Designing a minibinder against a DUF4468 domain-containing protein

The site on this DUF4468 domain-containing protein is a stretch of strands and loops where nonpolar side chains lie among charged and polar ones. A binder must cover such a surface without stripping water from polar groups that then find no partner.

Target sequence: MTRLKTITICFVFLFTLLSGNSFAQDLLQNNKFTYAPLFDNQVVLMKEISLNNADPNKSFQIVKEWGKERYASDPLISNIRYDNTNKEIIVKSKIELLLPENENKVREKVIMTYHLNTFILNGKCVFEVKGITYKLHNTKKSVKAEDTITQSALASGPQQELRINIQRSTFYFLNELADSLETALKSGI

Starting design, a helical minibinder of 63 residues: QNSFGEKNLTEEERKEYEKLLKEIEEKVKKGIKITREELDKVAAYASLYELRKIIEIYKKQNQ

Computed backbone of the complex, before any changes:
């Protein structure tokens, strides 16, 4: 990447940060994921976990153990990397979501693939989920969260109930996942 | 309005954040890597979305 290209991108980016951040406050109502925001046309679900004055090295050891316990046992389902320099774990994983009952009282299943990053910084952990895709019943291809669980994707169209139920199960899973990390971080301090 | 003041930052905190951002901007213009210490400092003030973007710059510089 050329220096001119890098400077231009970063300069515009930082000015955008200075001028337009009021939307961010509505994304984490009651510290739960309640809708799927778009950042640069990608669904990114993020939250911060406050650690106050916790030792970042100790907090990162807790995150590594939390991640190892959940993601390290079956490489066909999950991949985890540990970046000790950046105090980051990087996860790609799958889960079978059992959806709420539909109008026919059937609970359908979808396979969600997602990417999880956690970052330990001074006084906080950043929990980030992105790259979400779904493999739907009786299809051979995945659909993106951007086309499935965003506000525009839920507005109308065929299989609207299915997409609403996918969003509900996605948020249920991710909120429980984030809560388990928060519990590990706060109980192990 | 300045987005940095929307997150309950004091006037002193807002000034510190603006200073840190300017220092980061100048280093990026010169192709100088952002340090982990700088990332940790700015994280104290940045909103979640601001922090995500700064982390992405940091990670690209360390590839």
């Amino acid at each position: 990447m050329t220096r001119l290209k890098t400077i231009t991108i970063c300069f515009v980016f930082l000015f955008t940060l200075l001028s337009g951040n009021s939307f961010a406050q509505d994304l984490l109502q009651n510290n739960k994921f309640t809708y799927a925001p778009l950042f640069d046309n990608q669904v990114v679900l993020m939250k911060e976990i406050s650690l106050n004055n916790a030792d970042p090295n100790k907090s990162f050891q807790i995150v590594k153990e939390w991640g190892k316990e959940r993601y390290a046992s079956d490489p066909l389902i999950s991949n985890i990397r540990y970046d000790n320099t950046n105090k980051e774990i990087i996860v790609k994983s799958k889960i079978e979501l059992l959806l709420p009952e539909n109008e026919n009282k059937v609970r359908e299943k979808v396979i969600m693939t997602y990417h999880l990053n956690t970052f330990i910084l001074n006084g906080k952990c950043v929990f980030e989920v992105k790259g979400i895709t779904y493999k739907l019943h009786n299809t051979k291809k995945s659909v993106k969260a951007e086309d499935t669980i965003t506000q525009s994707a839920l507005a109308s169209g065929p299989q609207q109930e299915l997409r609403i139920n996918i969003q509900r199960s996605t948020f249920y899973f991710l909120n429980e996942l984030a809560d388990s990390l928060e519990t590990a971080l706060k109980s192990g301090i | 309005q300045n987005s940095f003041g929307e997150k309950n930052l004091t006037e002193e905190e807002r000034k510190e954040y603006e200073k840190l951002l300017k220092e980061i901007e100048e280093k990026v213009k010169k192709g100088i890597k952002i340090t982990r210490e700088e990332l940790d400092k700015v994280a104290a003030y940045a909103s979640l979305y601001e922090l995500r973007k700064i982390i992405e710059i940091y990670k690209k510089q360390n590839q």

All structures and binding effects here are computed, not measured. Each trial mutates the binder and is compared with the reference, meaning the best design so far.

Problem: Binder Ser3, in a loop, has no steady target contact, while Ile55 in helix 3 rests on target Phe119. What is the effect of Ser3→Phe with Ile55→Met on binding?

Solution: Unfavourable: predicted binding suffers. No reliable bound arrangement emerges, so contacts cannot show which mutation is responsible.

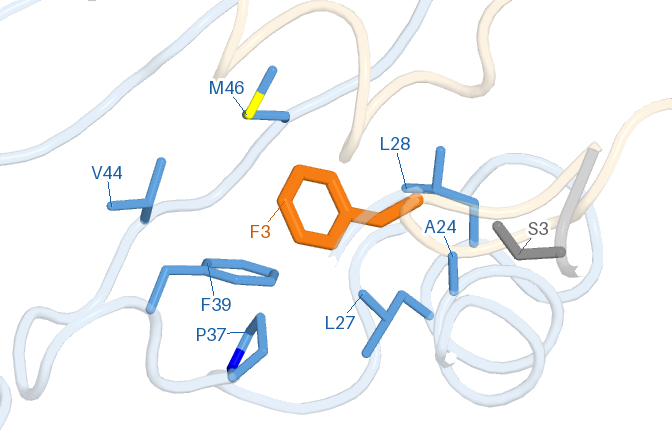
Ser3→Phe is laid onto the earlier pose near target Pro37, Phe39 and Met46, with the old side chain gray, the new one orange and target residues blue. Only one of the repeated predictions is pictured each time, with dashes for its possible hydrogen bonds; the text goes by what most predictions agree on, which may be fewer bonds.

Problem: Binder Leu21 in helix 1 touches target Leu18, Leu39 in helix 2 touches target Leu121, and Tyr58 in helix 3 hydrogen-bonds to target Asn86. Do Leu21→Met, Leu39→Gly and Tyr58→Glu disrupt association?

Solution: Yes, predicted association is severely disrupted, and the binder cannot be placed with confidence. Glycine removes a nonpolar side chain and may loosen the helix, while glutamate replaces a ring with a charge, but their effects are not separated.

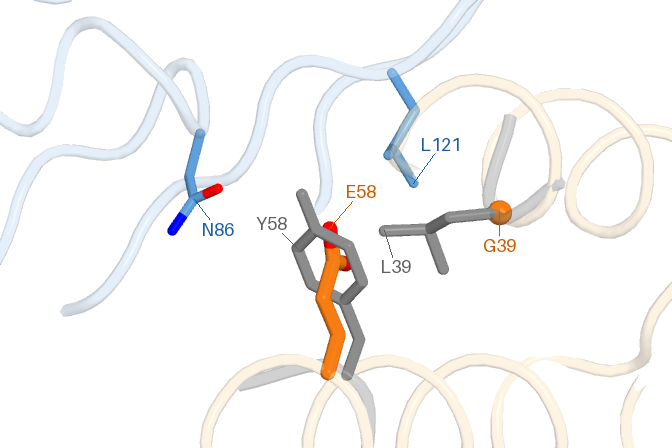
Tyr58→Glu and Leu39→Gly are overlaid on the earlier pose beside target Asn86 and Leu121.

Problem: Binder loop residue Phe4 has no steady partner, Glu25 in helix 1 grazes target Phe11 and Phe15, and Ile54 in helix 3 grazes target Phe13. True or false: Phe4→Leu, Glu25→Leu and Ile54→Val together strengthen binding.

Solution: False; predicted binding is essentially unchanged, and the reference stays. In a shifted pose, Leu4 meets target Ala24, Leu25 meets target Phe11 and Leu14, and Val54 meets target Phe13. Extra nonpolar contact in this region apparently brings little net benefit.

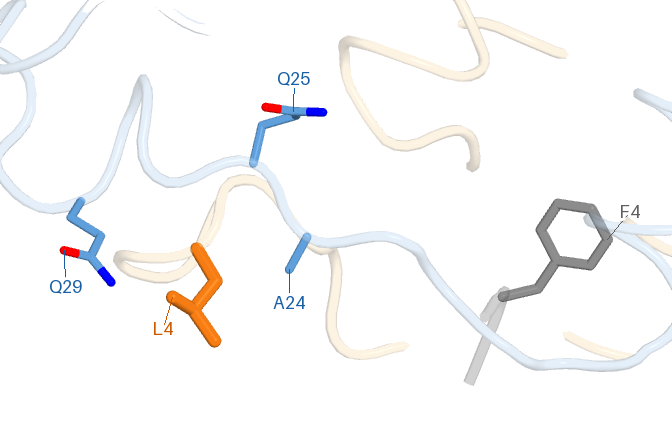
Phe4→Leu appears near target Ala24, Gln25 and Gln29, with the old binder laid onto the new pose.

Problem: In binder helix 3, Leu48 lies against target Met46, Lys47, Glu48 and Val126, and Ile54 brushes target Phe13. Should Leu48→Tyr with Ile54→Leu be avoided?

Solution: Yes, predicted binding drops. With no dependable pose, a poor fit of the larger tyrosine is only a possibility, and Leu54 may contribute.

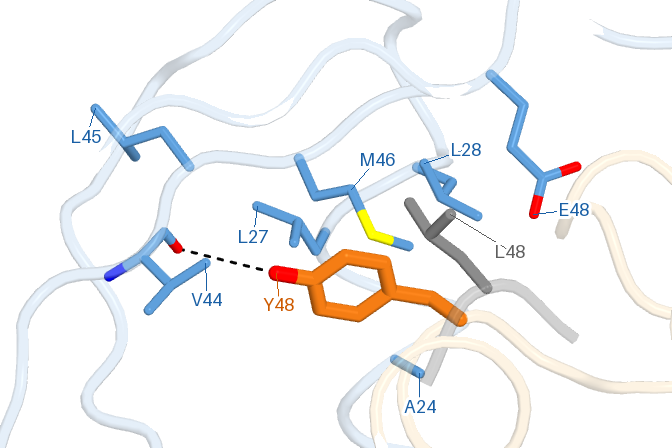
Leu48→Tyr is shown with target Val44, Leu45, Met46 and Glu48.

Problem: Binder Phe4 sits in a loop without lasting target contact. If the binder carried Phe4→Tyr, would binding get stronger?

Solution: Yes, it is predicted to get stronger, and this variant becomes the reference. The pose shifts, and Tyr4 nestles against target Leu28, Pro37 and Met46 while hydrogen-bonding to the backbone of target Val44 and Met46. The added hydroxyl probably anchors the ring where it can also pack.

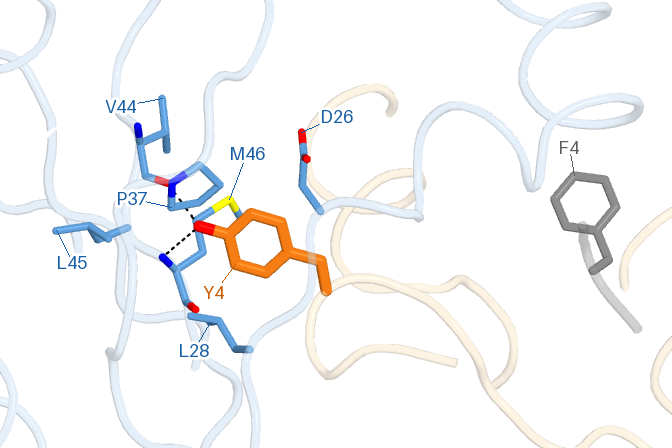
Phe4→Tyr appears among target Leu28, Pro37, Val44 and Met46, with the old binder laid onto the new pose.

Problem: Binder Ala43 in helix 2 hydrogen-bonds through its backbone to target Lys124. In helix 3, Leu48 covers target Met46, Lys47, Glu48 and Val126, and Leu51 touches target Leu121. How do Ala43→Gln, Leu48→Ser and Leu51→Asn affect binding?

Solution: Very unfavourably: predicted binding suffers greatly, and no trustworthy pose results. Exchanging leucines for polar residues plausibly erodes the nonpolar face of helix 3, though Gln43 may share the blame.

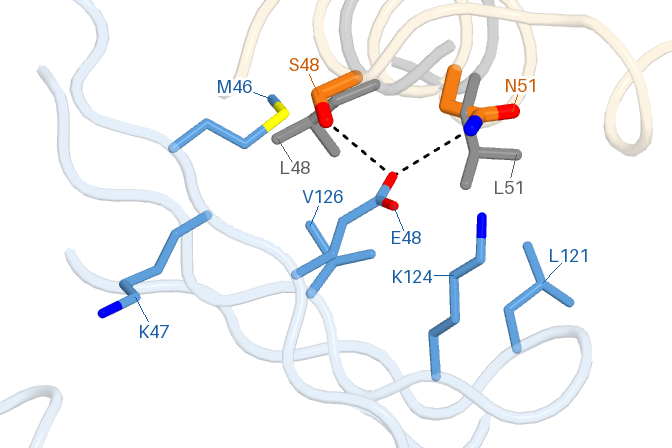
Leu48→Ser and Leu51→Asn are shown with target Met46, Leu121 and Val126.

Problem: Binder Ala43 reaches target Lys124 through a backbone hydrogen bond. Does Ala43→Leu disrupt association?

Solution: Yes, modelled association is weakened. Leu43 keeps that bond and touches target Leu121, but the pose shifts. Although binder Leu51 gains target Val126, binder Leu48 loses it, and binder Leu39 loses target Phe119 and Leu121. The added bulk seems to displace better packing nearby.

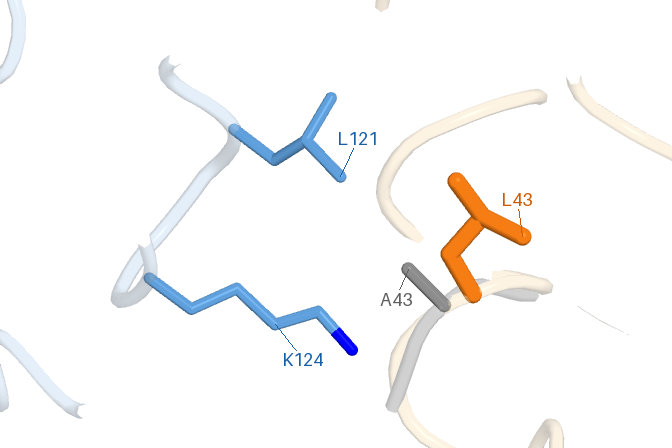
Ala43→Leu appears beside target Leu121 and Lys124, with the old binder laid onto the new pose.

Problem: Binder Leu48 contacts target Met46, Lys47, Glu48 and Val126, while Glu50, also in helix 3, has no steady partner in the reference. True or false: Leu48→Tyr with Glu50→Ser strengthens binding.

Solution: False; predicted binding gets weaker. Tyr48 hydrogen-bonds to target Glu128 and, through its backbone, to target Glu48, while Ser50 skims target Leu17. The pose moves, costing binder Tyr4 its contact with target Pro37 and its bond to target Met46, and binder Leu51 leaves target Leu121. These losses may outweigh the gains.

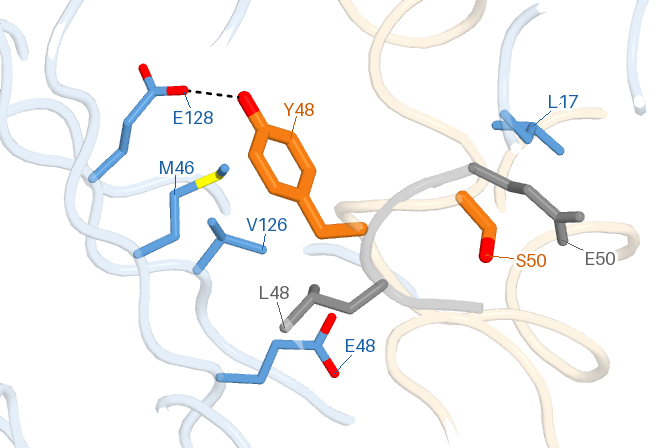
Leu48→Tyr and Glu50→Ser appear with target Leu17, Met46, Glu48 and Glu128, the old binder laid onto the new pose.

Problem: Binder Leu48 spans target Met46, Lys47, Glu48 and Val126. Should Leu48→Tyr on its own be avoided?

Solution: Yes, predicted binding drops sharply. The pose shifts, and Tyr48 retains only target Met46. Every variant carrying this tyrosine fares worse than its reference, suggesting that compact, branched leucine fits these strands better than a long ring.

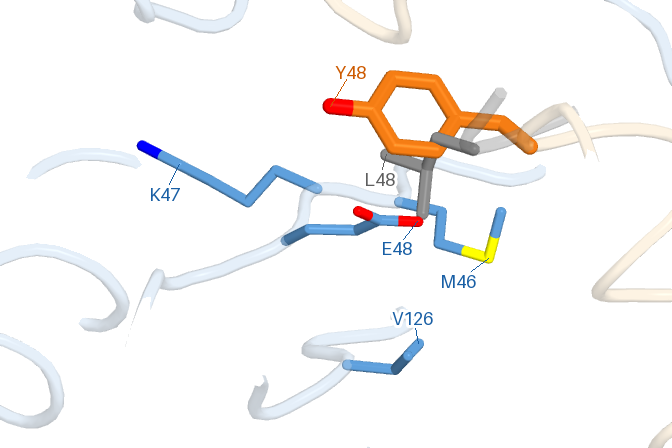
Leu48→Tyr is shown against target Met46, Lys47, Glu48 and Val126.

Problem: Binder Ser3 lacks a steady partner, and Tyr58 now leans on target Phe119. If the binder carried Ser3→Trp and Tyr58→Asp, would binding get stronger?

Solution: No, it is predicted to weaken greatly instead. The binder's placement is uncertain, so either the bulky tryptophan or the loss of the ring at position 58 could be responsible.

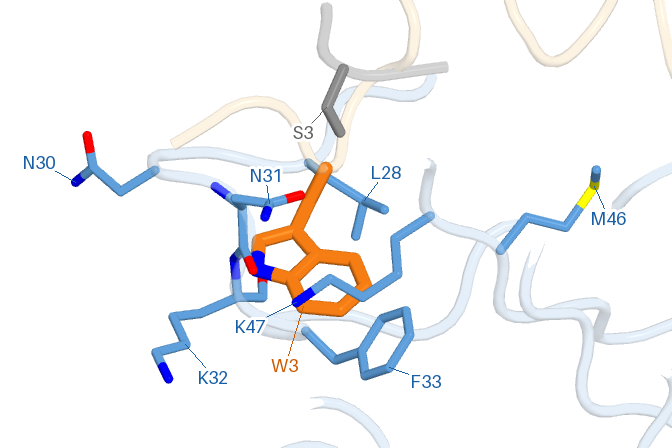
Ser3→Trp is overlaid on the earlier pose near target Leu28, Phe33 and Met46.

Problem: Binder Ser3 makes no lasting contact from its loop, and the Ala43 backbone bonds to target Lys124. What is the effect of Ser3→Pro with Ala43→Ser?

Solution: Favourable: predicted binding improves, and both mutations enter the reference. In a shifted pose, Pro3 sits against target Tyr35 and Pro37, with a backbone hydrogen bond to that tyrosine, while Ser43 preserves the bond to target Lys124. Proline may stiffen the loop while supplying nonpolar surface, although neither mutation is tested alone.

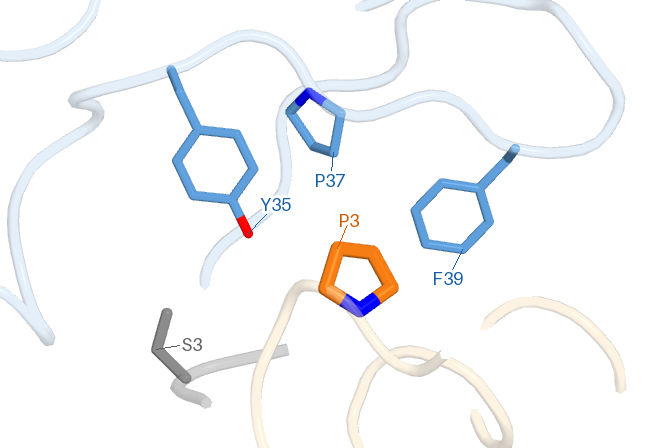
Ser3→Pro appears by target Tyr35, Pro37 and Phe39, with the old binder laid onto the new pose.

Problem: Binder Gly5 in the loop and Leu21 in helix 1 have no steady contacts in the reference, while Glu56 in helix 3 lies near the like-charged target Glu128. Do Gly5→Asp, Leu21→Lys and Glu56→Asn disrupt association?

Solution: No, association is predicted to be promoted, and all three are carried forward. None of the new residues steadily touches the target. Relief of repulsion from target Glu128 is a plausible reason, but the other mutations may contribute.

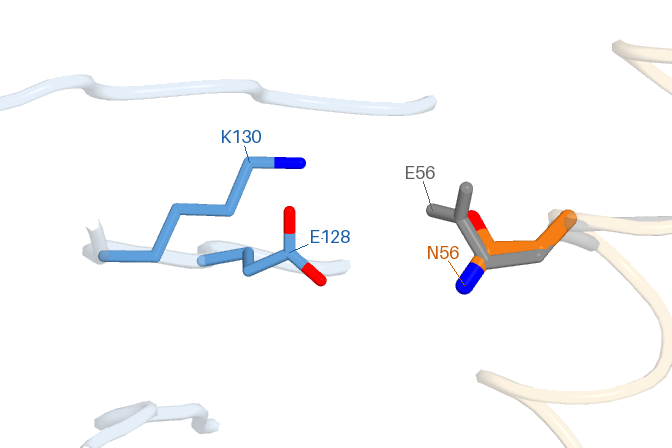
Glu56→Asn is shown near target Glu128 and Lys130.

Problem: Binder Ala44 in helix 2 just reaches target Lys124. True or false: Ala44→Lys strengthens binding.

Solution: False; computed binding is essentially unchanged, so Ala44 stays. Lys44 also only grazes target Lys124, and probably remains exposed enough to water for its charge to matter little.

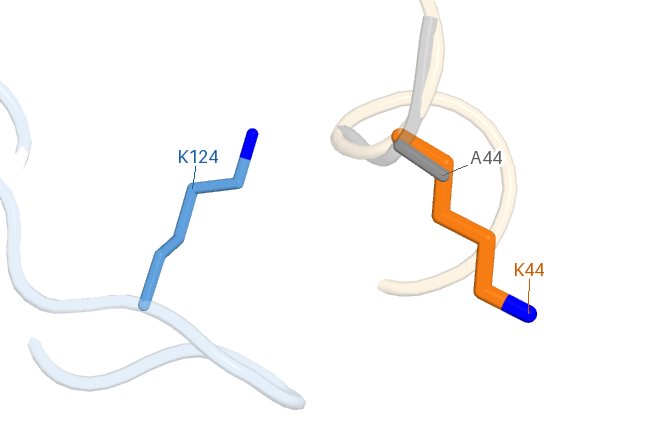
Ala44→Lys is shown beside target Lys124.

Problem: In binder helix 2, Asp40 touches target Asn122 and hydrogen-bonds to its backbone, while Lys41 has no steady partner. Should Asp40→Glu with Lys41→Glu be avoided?

Solution: Yes, predicted binding drops. Glu40 keeps those interactions and adds target Leu121, and Glu41 stays unengaged, so the contacts do not explain the decline.

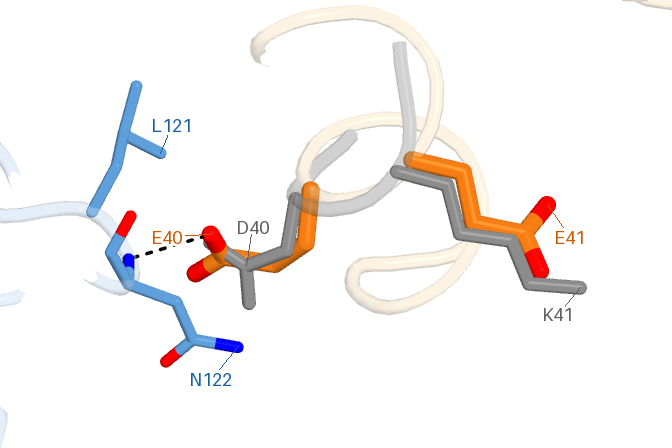
Asp40→Glu and Lys41→Glu are shown with target Leu121 and Asn122.

Problem: Binder Leu39 rests on target Phe119 and Leu121, and binder Tyr58 shares that phenylalanine. If the binder carried Leu39→Phe and Tyr58→Phe, would binding get stronger?

Solution: No, it is expected to weaken greatly. Phe39 keeps only target Leu121, Phe58 merely brushes target Asn86, and binder Arg36 loses its bond to that asparagine's backbone. Lost packing around target Phe119 is a likely cause, with neither mutation singled out.

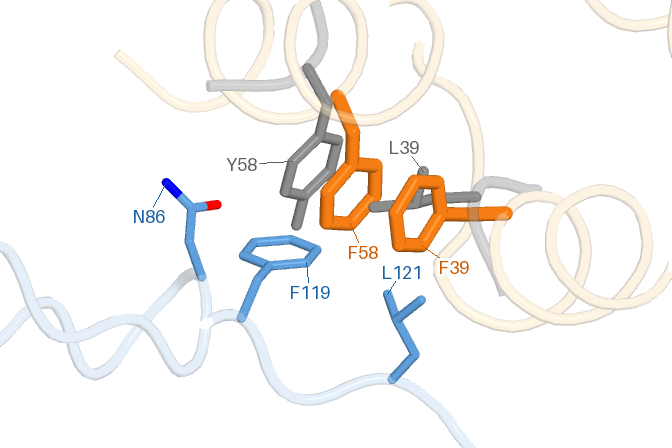
Leu39→Phe and Tyr58→Phe are shown around target Asn86, Phe119 and Leu121.

Problem: Binder Arg36 in helix 2 hydrogen-bonds to the backbone of target Asn86 and Ile120, but lies near the positive target Lys87. How does Arg36→Phe affect binding?

Solution: Very unfavourably: predicted binding suffers badly. Phe36 touches target Leu121 but cannot replace the hydrogen bonds, and binder Leu48 and Leu51 lose target Lys47 and Leu121, respectively. Arginine's bonds appear to be worth more than any repulsion costs.

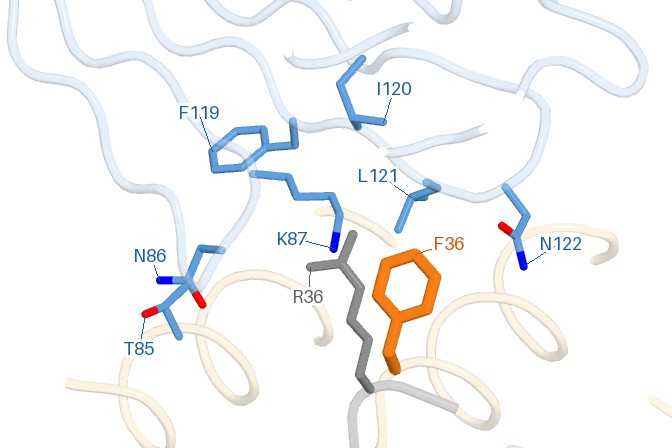
Arg36→Phe is shown among target Asn86, Lys87, Ile120 and Leu121.

Problem: Binder Asp5 has no steady contact, while Asp40 lies against target Asn122 and bonds to its backbone. Do Asp5→Gly and Asp40→Gln disrupt association?

Solution: Yes, predicted association is weakened. Gln40 keeps the same interactions and Gly5 makes none, but binder Pro3 leaves target Pro37 and binder Leu51 leaves target Leu121, even as other contacts form. A looser loop or an altered fit at position 40 could be responsible.

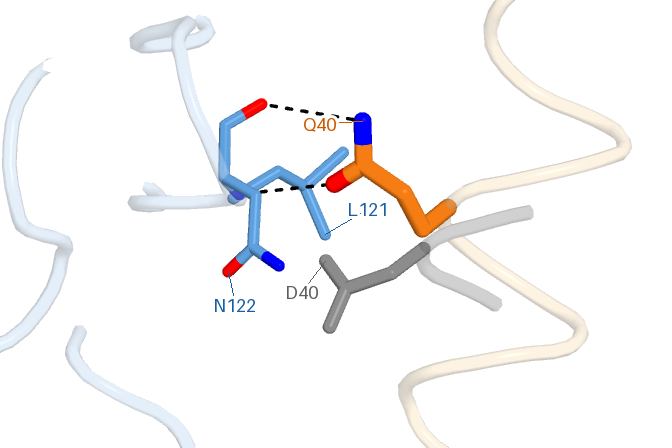
Asp40→Gln is shown next to target Leu121 and Asn122.

Problem: Binder Asp40 engages target Asn122, while Lys59 in helix 3 lies along target Glu88 and Phe119, forming a salt bridge with the glutamate. True or false: Asp40→Asn with Lys59→Tyr strengthens binding.

Solution: False; predicted binding gets much weaker. Asn40 retains its partner, but Tyr59 trades the salt bridge for a hydrogen bond and leaves target Phe119. Binder Pro3 also loses its packing. The missing charge pair may matter, though its effect is not isolated.

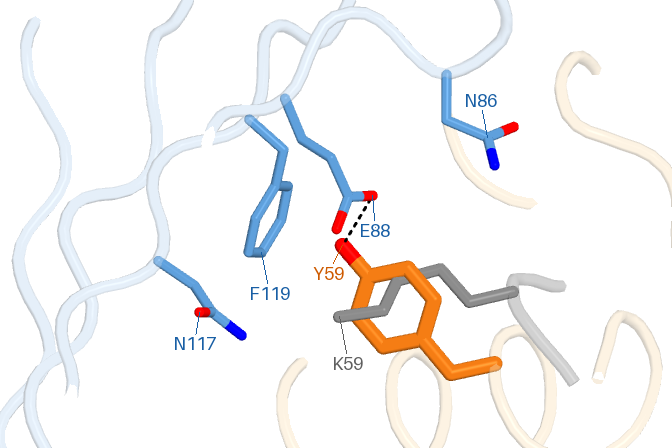
Lys59→Tyr is shown with target Asn86, Glu88, Asn117 and Phe119.

The best design overall comes from the twelfth trial and carries Ser3→Pro, Phe4→Tyr, Gly5→Asp, Leu21→Lys, Ala43→Ser and Glu56→Asn. It is predicted to bind far better than the starting design, with a confidently modelled interface.

Final sequence: QNPYDEKNLTEEERKEYEKLKKEIEEKVKKGIKITREELDKVSAYASLYELRKIINIYKKQNQ

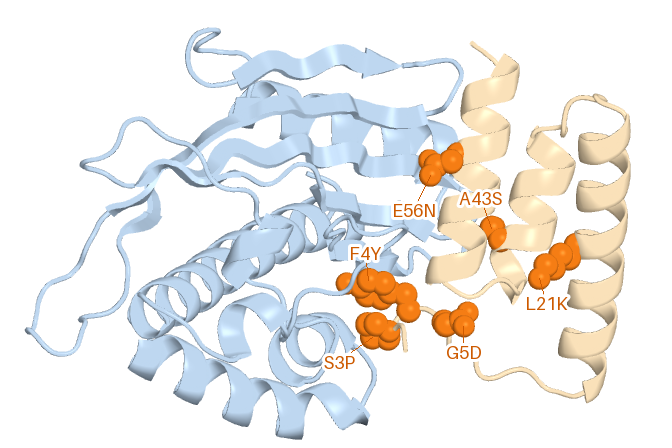
The whole final complex shows the target in pale blue and the binder in pale orange, with side chains that differ from the start as orange spheres.

What does this target want from a binder? The predictions favor a closely fitted nonpolar centre. Binder Leu48 covers target Met46 and Val126, while binder Leu39, Leu51, Ile55 and Tyr58 cover the patch formed by target Phe119 and Leu121. In the binder's first loop, they favor tyrosine at position 4, which both packs and bonds to the target backbone and is the only improvement traced to a single mutation. Proline at position 3, against target Tyr35 and Pro37, is favored in combination with a small serine at position 43.

Around that centre, the predictions favor matched polar groups. Binder Arg36 and Asp40 bond to the target backbone, and binder Arg52 and Lys59 form salt bridges with target Glu128 and Glu88, respectively. A neutral residue at binder position 56 avoids a like charge near target Glu128. Among these, the evidence is most direct for Arg36, since Arg52 is never varied and the others change only in combinations.

The predictions argue against tyrosine at binder position 48, leucine at 43 and phenylalanine at 36, and more tentatively against making the central leucines polar or replacing Leu39, Asp40, Tyr58 or Lys59. They favor adding contacts only where the existing packing and hydrogen bonds survive.